# Mutating a minibinder against peptidyl-prolyl cis-trans isomerase

Target sequence: MRNDELQITDIRQGDGKTVVKGALITTQYTGTLEDGTVFDSSWERGKPFQCVIGTGRVIKGWDQGLMGMQVGGVRKLYVPAHLAYGERAMGAHIQPHSNLHFEIELLEVLTRDD

Starting binder sequence: MESRAERRERLFKAALKAHYRYLDRWEANPDKGSPEVRRLLETALFLAQQAFLYKDGEPVSPEDDARAERLIAQ

Predicted structure:
Amino acid sequence: MRNDELQITDIRQGDGKTVVKGALITTQYTGTLEDGTVFDSSWERGKPFQCVIGTGRVIKGWDQGLMGMQVGGVRKLYVPAHLAYGERAMGAHIQPHSNLHFEIELLEVLTRDD
Amino acid sequence: MESRAERRERLFKAALKAHYRYLDRWEANPDKGSPEVRRLLETALFLAQQAFLYKDGEPVSPEDDARAERLIAQ
């Protein structure tokens, strides 16, 4: 029902360049399980995370949930399992059917120079 | 001779070029997970990170600098 849908909450609205399909983005993020366990964090790894949005190289919750976000913004995502890893376990913490929470700060966006 | 700002700009331009190449090949290639498409993505992401680190004033390892120079040269 409602808990099986992506939920997007902007904590801070950015004023910079906008994420569009194919954008190469630079982020800082923390990912947590429903019980608050941190399963992944760019802060703990000590460097920003970069990815391309809209090409299927990150979980669907990110491809969908970061679209339209602007540089300087901070966004929270609630990602139900079917938009994340589904039935698969991932890493040390993510069990099958895990719903994920992310807090994501957008630092940089590279797009085609059209 | 090359200043930090000049190196950052060169890395930024290389990252954009690699990114455009990735998007073109991703769009054209029916196998989106092919080794070629994945390699192009990895190159674009690496160069973008190097440019970001130079912009942010962070230290960049000599190994990463050398790798970036090899990628720019090809």

All structures here were modeled, so every effect on binding is a prediction and not a measurement.

## Design 1: Q49E

Under Q49E, predicted affinity for the target fell sharply. Gln49, in the binder's second helix, had hydrogen-bonded to the backbone of target Pro48 and lain against target Gln50, which its own backbone also bonded. With glutamate, the complex could not be modeled reliably. Glutamate has a similar shape but is charged and lacks the amide NH₂, so it probably could not donate the bond to Pro48. The starting design remained the incumbent.

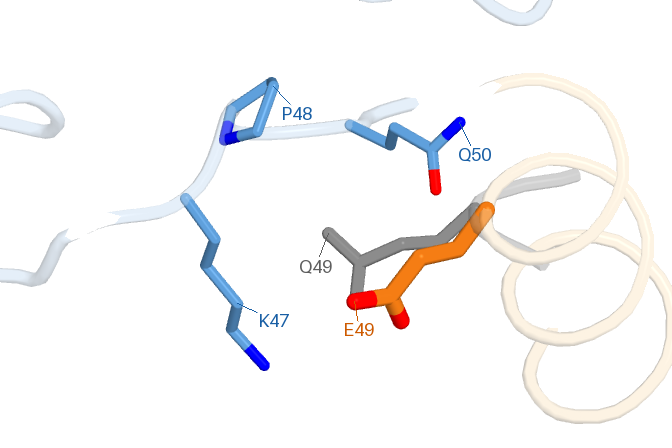
Q49E beside target Lys47, Pro48 and Gln50, with the old side chain in gray, the new one in orange and target residues in blue. Throughout, dashed lines are the polar contacts of just the one model drawn; some don't hold up in repeat predictions, and the text doesn't count them.

## Design 2: F52T

The F52T variant looked like a worse binder than the incumbent in the predictions. Binder Phe52, further along helix 2, had rested against target Thr26, Pro48, Leu107 and Glu108. No dependable binding mode emerged with threonine, whose short, polar side chain presumably left that patch uncovered. Phe52 stayed.

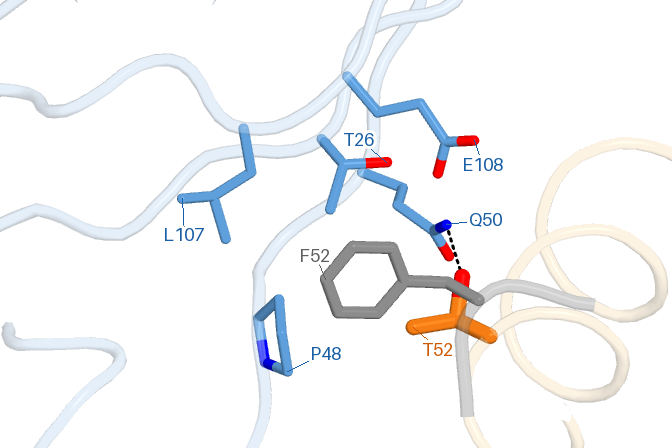
F52T with target Thr26, Pro48, Gln50, Leu107 and Glu108.

## Design 3: L45Y

Introducing L45Y gave much looser predicted binding. Leu45, in binder helix 2, had nestled against target Leu24, Gln50 and Cys51, all on strands. The tyrosine variant's placement was uncertain, but a long, rigid ring may have been too bulky between the helix and the sheet. The mutation was dropped.

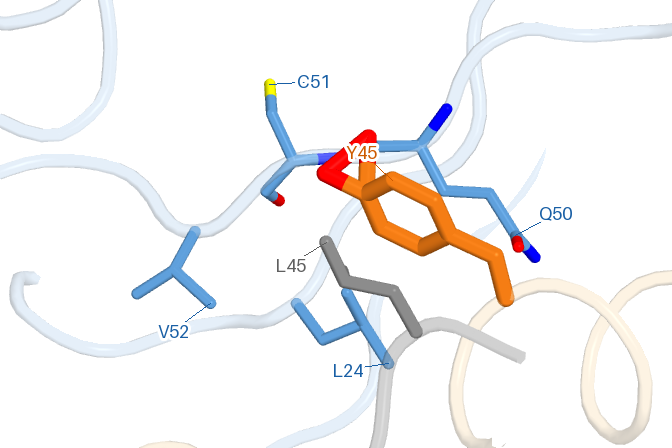
L45Y with target Leu24, Gln50, Cys51 and Val52.

## Design 4: Y22F

Summary for Y22F: a predicted setback. Tyr22, in binder helix 1, had leaned on target Val52 and hydrogen-bonded to target Thr55. Phenylalanine kept the ring without the hydroxyl and yielded no trustworthy complex. This suggested that a polar group mattered beside the target's loop, and Tyr22 was retained.

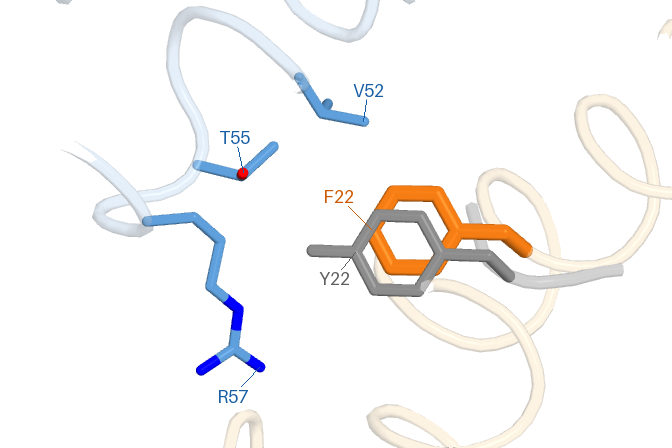
Y22F with target Val52, Thr55 and Arg57.

## Design 5: L45M

Under L45M, computed affinity rose substantially. Where the binder's leucine had touched target Leu24, Gln50 and Cys51, methionine lay against Gln50 alone. Elsewhere, binder Glu27 gained a salt bridge to target Arg112. The contacts at position 45 did not explain so large a gain. Possibly a flexible, unbranched chain let the helices settle better than leucine or tyrosine had. L45M became the incumbent.

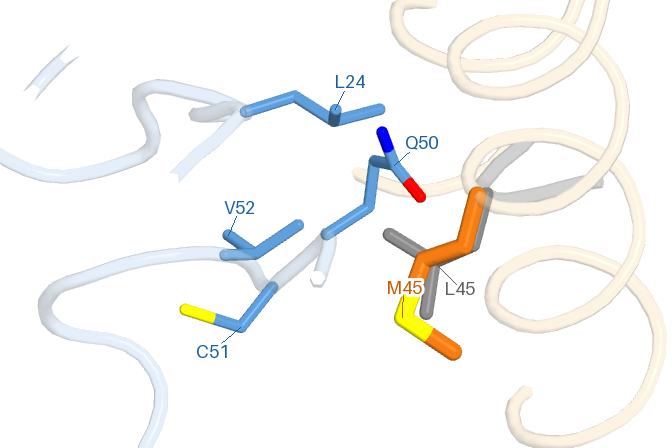
L45M with target Leu24, Gln50, Cys51 and Val52.

## Design 6: F52W

The modeled F52W variant looked like a far worse binder than the incumbent. The binder's phenylalanine had fitted among target Thr26, Pro48, Leu107 and Glu108, whereas tryptophan left the binding mode unresolved. Since both a smaller and a larger residue had fared badly, the patch seemed sized for a phenyl ring. Phe52 was kept.

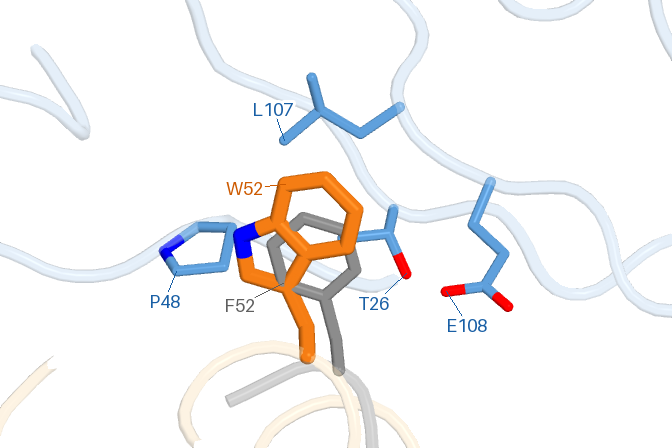
F52W with target Thr26, Pro48, Leu107 and Glu108.

## Design 7: A44P

With A44P introduced, predicted binding was much looser. Alanine and proline alike only grazed target Leu24 from helix 2, and the differences lay elsewhere. Binder Tyr22 lost its contact with target Val52 and its hydrogen bond to target Thr55, while binder Trp26 lost its bond to the Thr55 backbone. New contacts from Trp26 to target Lys21 and from binder Arg38 to target Arg57 did not compensate. Proline lacks the backbone NH that a helix relies on, so it probably distorted helix 2 and shifted helix 1. Ala44 stayed.

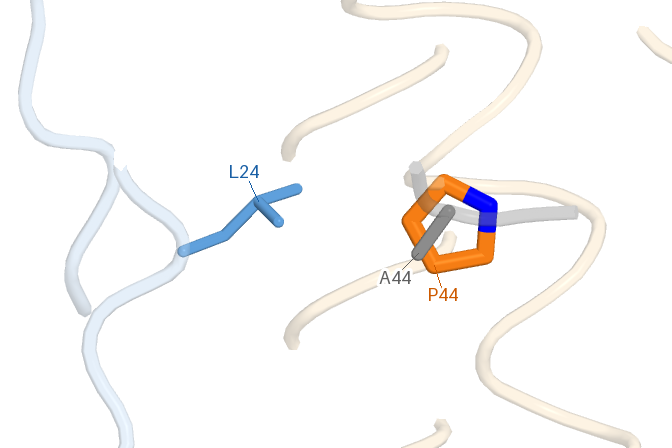
A44P beside target Leu24.

## Design 8: L23F

Summary for L23F: a large predicted setback. Leu23, in binder helix 1, had sat against target Gly22 and Arg112, and the phenylalanine variant could not be placed with confidence. Glycine lets a partner come close to the backbone, which may have left too little room for a ring. The incumbent still carried only L45M.

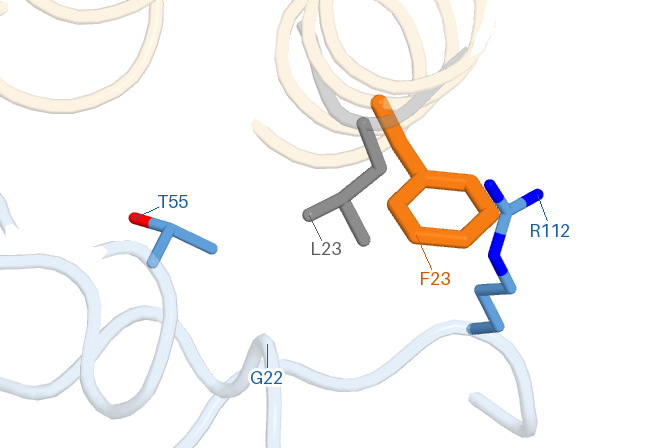
L23F, with the variant superimposed on the earlier design's pose, near target Gly22, Thr55 and Arg112.

## Design 9: H19M

Under H19M, predicted affinity went down. His19, in binder helix 1, had hydrogen-bonded to the backbone of target Gly22 and touched target Leu24 and Val52. Methionine kept Leu24 but otherwise turned to target Leu110 and Thr111. Binder Phe12 and Tyr22 gained contacts with target Asp114 and Thr55, respectively.

However, binder Leu23 and Glu27 both let go of target Arg112, and binder Asp64 lost a salt bridge to target Lys47. These wider losses may have outweighed the new packing, and the mutation was discarded.

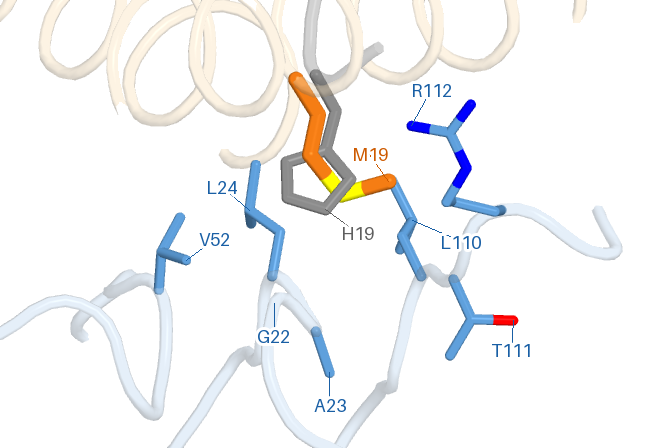
H19M with target Gly22, Leu24, Val52, Leu110 and Thr111.

## Design 10: Y22H

The Y22H variant looked like neither a better nor a worse binder than the incumbent in the model. Histidine gave up tyrosine's contacts with target Val52 and Thr55 and hydrogen-bonded to target Arg57 instead. Binder Phe12, Trp26 and Met45 gained contacts with target Glu108, Arg57 and Leu24, respectively. Meanwhile, Trp26 lost its bond to the Thr55 backbone, binder Leu41 left Arg57, and binder Ala48 left Leu24.

The exchanges apparently balanced. Alongside Y22F, this suggested that position 22 needed a ring able to hydrogen-bond to the loop. With no clear gain, Tyr22 remained.

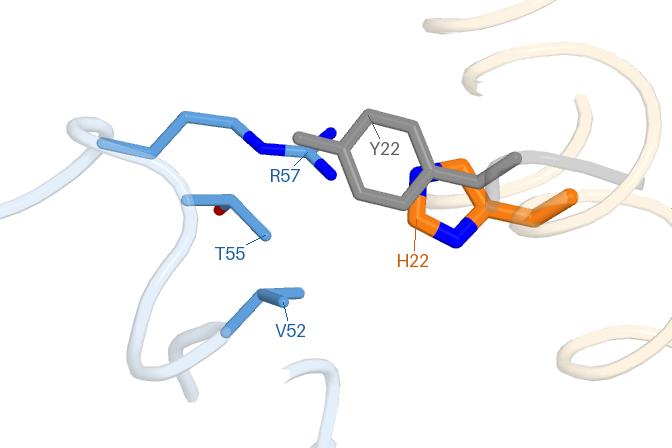
Y22H with target Val52, Thr55 and Arg57.

## Design 11: L41I

Introducing L41I loosened predicted binding greatly. Leu41, in binder helix 2, had pressed against target Val52 and Arg57, while isoleucine produced no credible complex. The two residues are equal in size, but isoleucine branches nearer the backbone, which may have spoiled the fit or strained the helix. Leu41 was retained.

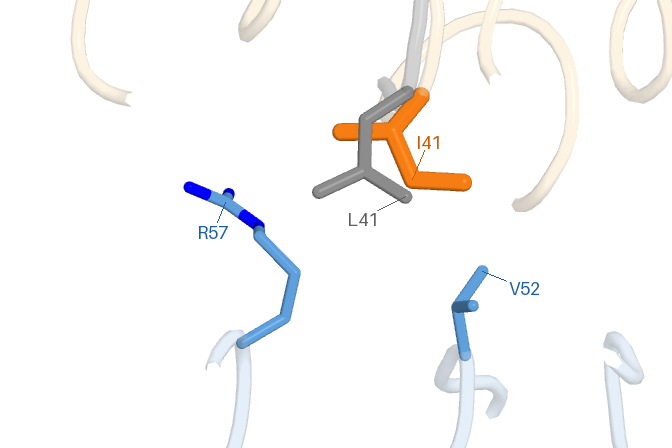
L41I with target Val52 and Arg57.

## Design 12: H19L

Summary for H19L: a large predicted improvement. Leucine gave up histidine's hydrogen bond to target Gly22 and its contact with Val52, settling against target Leu24, Leu110 and Thr111. Binder Tyr22 gained packing against target Thr55, although binder Asp24 lost its salt bridge to target Arg112.

Methionine had reached the same target residues and fared worse, so those contacts alone did not explain the gain. Leucine's compact shape may have suited this largely nonpolar patch while sparing the Leu23 and Glu27 contacts with Arg112. The incumbent now carried H19L and L45M.

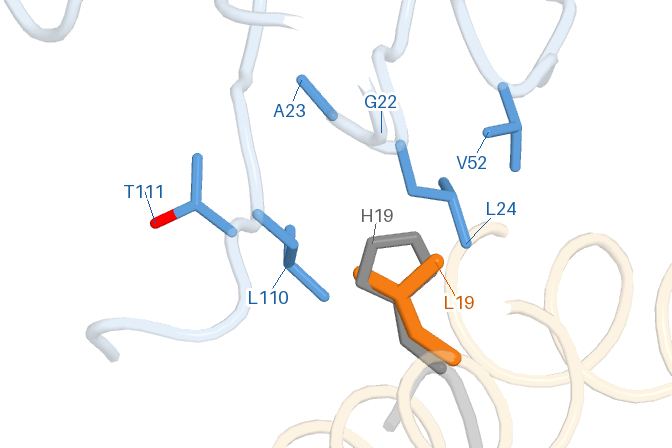
H19L with target Gly22, Leu24, Val52, Leu110 and Thr111.

## Design 13: L23F alongside Leu19

Under L23F, predicted affinity fell steeply from that of the new incumbent. Binder Leu23 had still been in contact with target Gly22 and Arg112, and phenylalanine again gave no reliable complex. The apparent crowding therefore held with either histidine or leucine one helical turn away. Leu23 stayed.

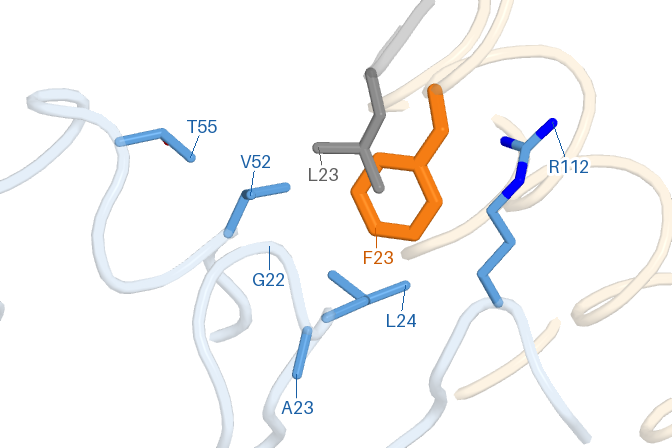
L23F in the Leu19 design, with target Gly22, Leu24, Thr55 and Arg112.

## Design 14: L19Y

The L19Y variant was predicted to be a far worse binder than the incumbent. Tyrosine kept leucine's contacts with target Leu24, Leu110 and Thr111, and added hydrogen bonds to the backbones of target Gly22 and Leu110. Yet binder Tyr22 lost its packing against target Val52 and Thr55, along with its hydrogen bond to Thr55. The larger ring may have propped helix 1 away from that region, costing more than the new bonds returned. Leu19 was kept.

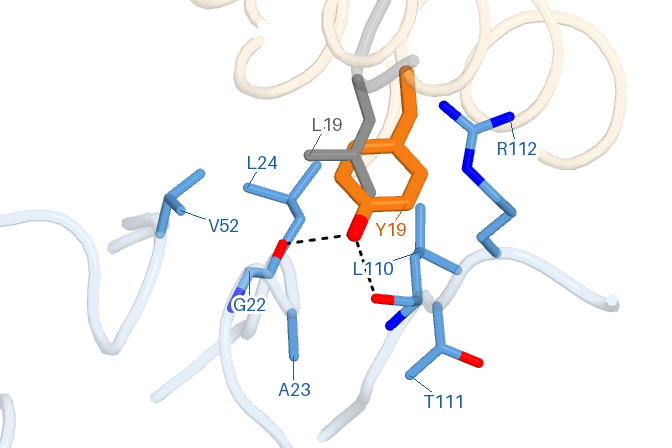
L19Y with target Gly22, Leu24, Leu110 and Thr111.

## Design 15: L19W

With L19W introduced, computed binding was much looser. Binder Leu19 had fitted against target Leu24, Leu110 and Thr111, but the tryptophan variant had no well-defined placement. Together with the tyrosine result, this pointed to a size limit at position 19. The incumbent stood.

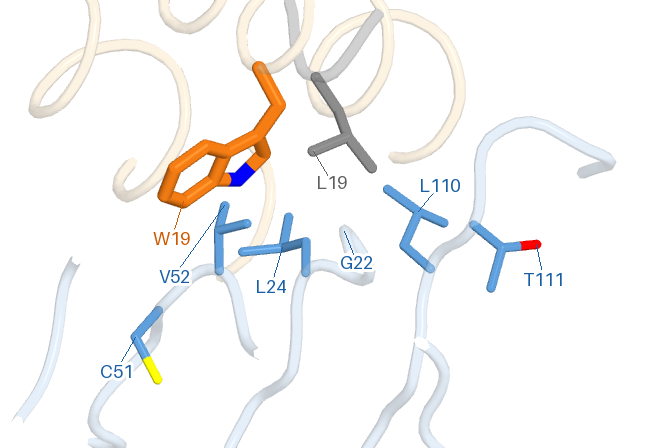
L19W with target Gly22, Leu24, Val52, Leu110 and Thr111.

## Design 16: K55Q

Summary for K55Q: a predicted setback. Lys55, in binder helix 2, had formed a salt bridge with target Glu108, which glutamine only brushed. The shorter, neutral side chain probably could not replace that attraction between charges. Lys55 was retained.

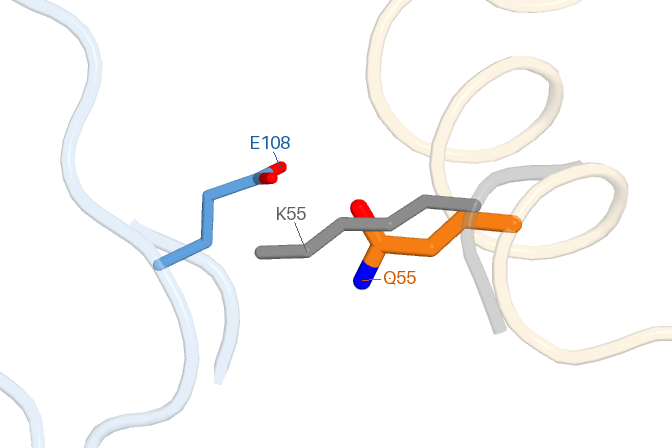
K55Q beside target Glu108.

## The resulting design

The best design carried H19L and L45M. It was predicted to bind far better than the starting design, with a confidently modeled interface.

Final binder sequence: MESRAERRERLFKAALKALYRYLDRWEANPDKGSPEVRRLLETAMFLAQQAFLYKDGEPVSPEDDARAERLIAQ

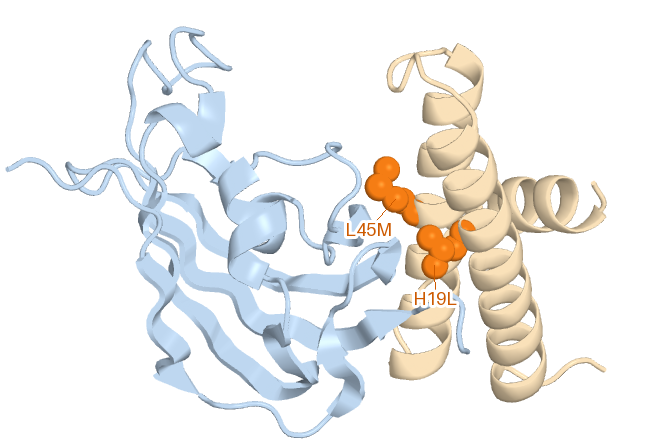
The whole final complex, with the target in pale blue, the binder in pale orange and the side chains changed by H19L and L45M as orange spheres.

## What this target wants from a binder

The predictions favored closely fitted nonpolar side chains across the target's strands. On the binder, that meant leucine at 19 against Leu24, Leu110 and Thr111, flexible methionine at 45 against Gln50 and Cys51, and phenylalanine at 52 against Thr26, Pro48, Leu107 and Glu108. Leucine was also preferred at 23, beside target Gly22 and Arg112, and at 41, beside target Val52 and Arg57.

Around that core, the models favored specific polar partners: a hydrogen-bonding ring at binder position 22 for the Thr55–Arg57 loop, glutamine at 49 for the Pro48 backbone, and lysine at 55 for Glu108. Binder Arg8, Trp26 and Glu27 also made polar contacts with target Glu108, Thr55 and Arg112, respectively, but were never mutated.

The predictions disfavored large rings at binder positions 19, 23 and 45, threonine or tryptophan at 52, isoleucine at 41 and proline at 44. They also disfavored methionine at 19, phenylalanine at 22, a negative charge at 49 and loss of the positive charge at 55. Extra hydrogen bonds did not pay when neighboring contacts were lost.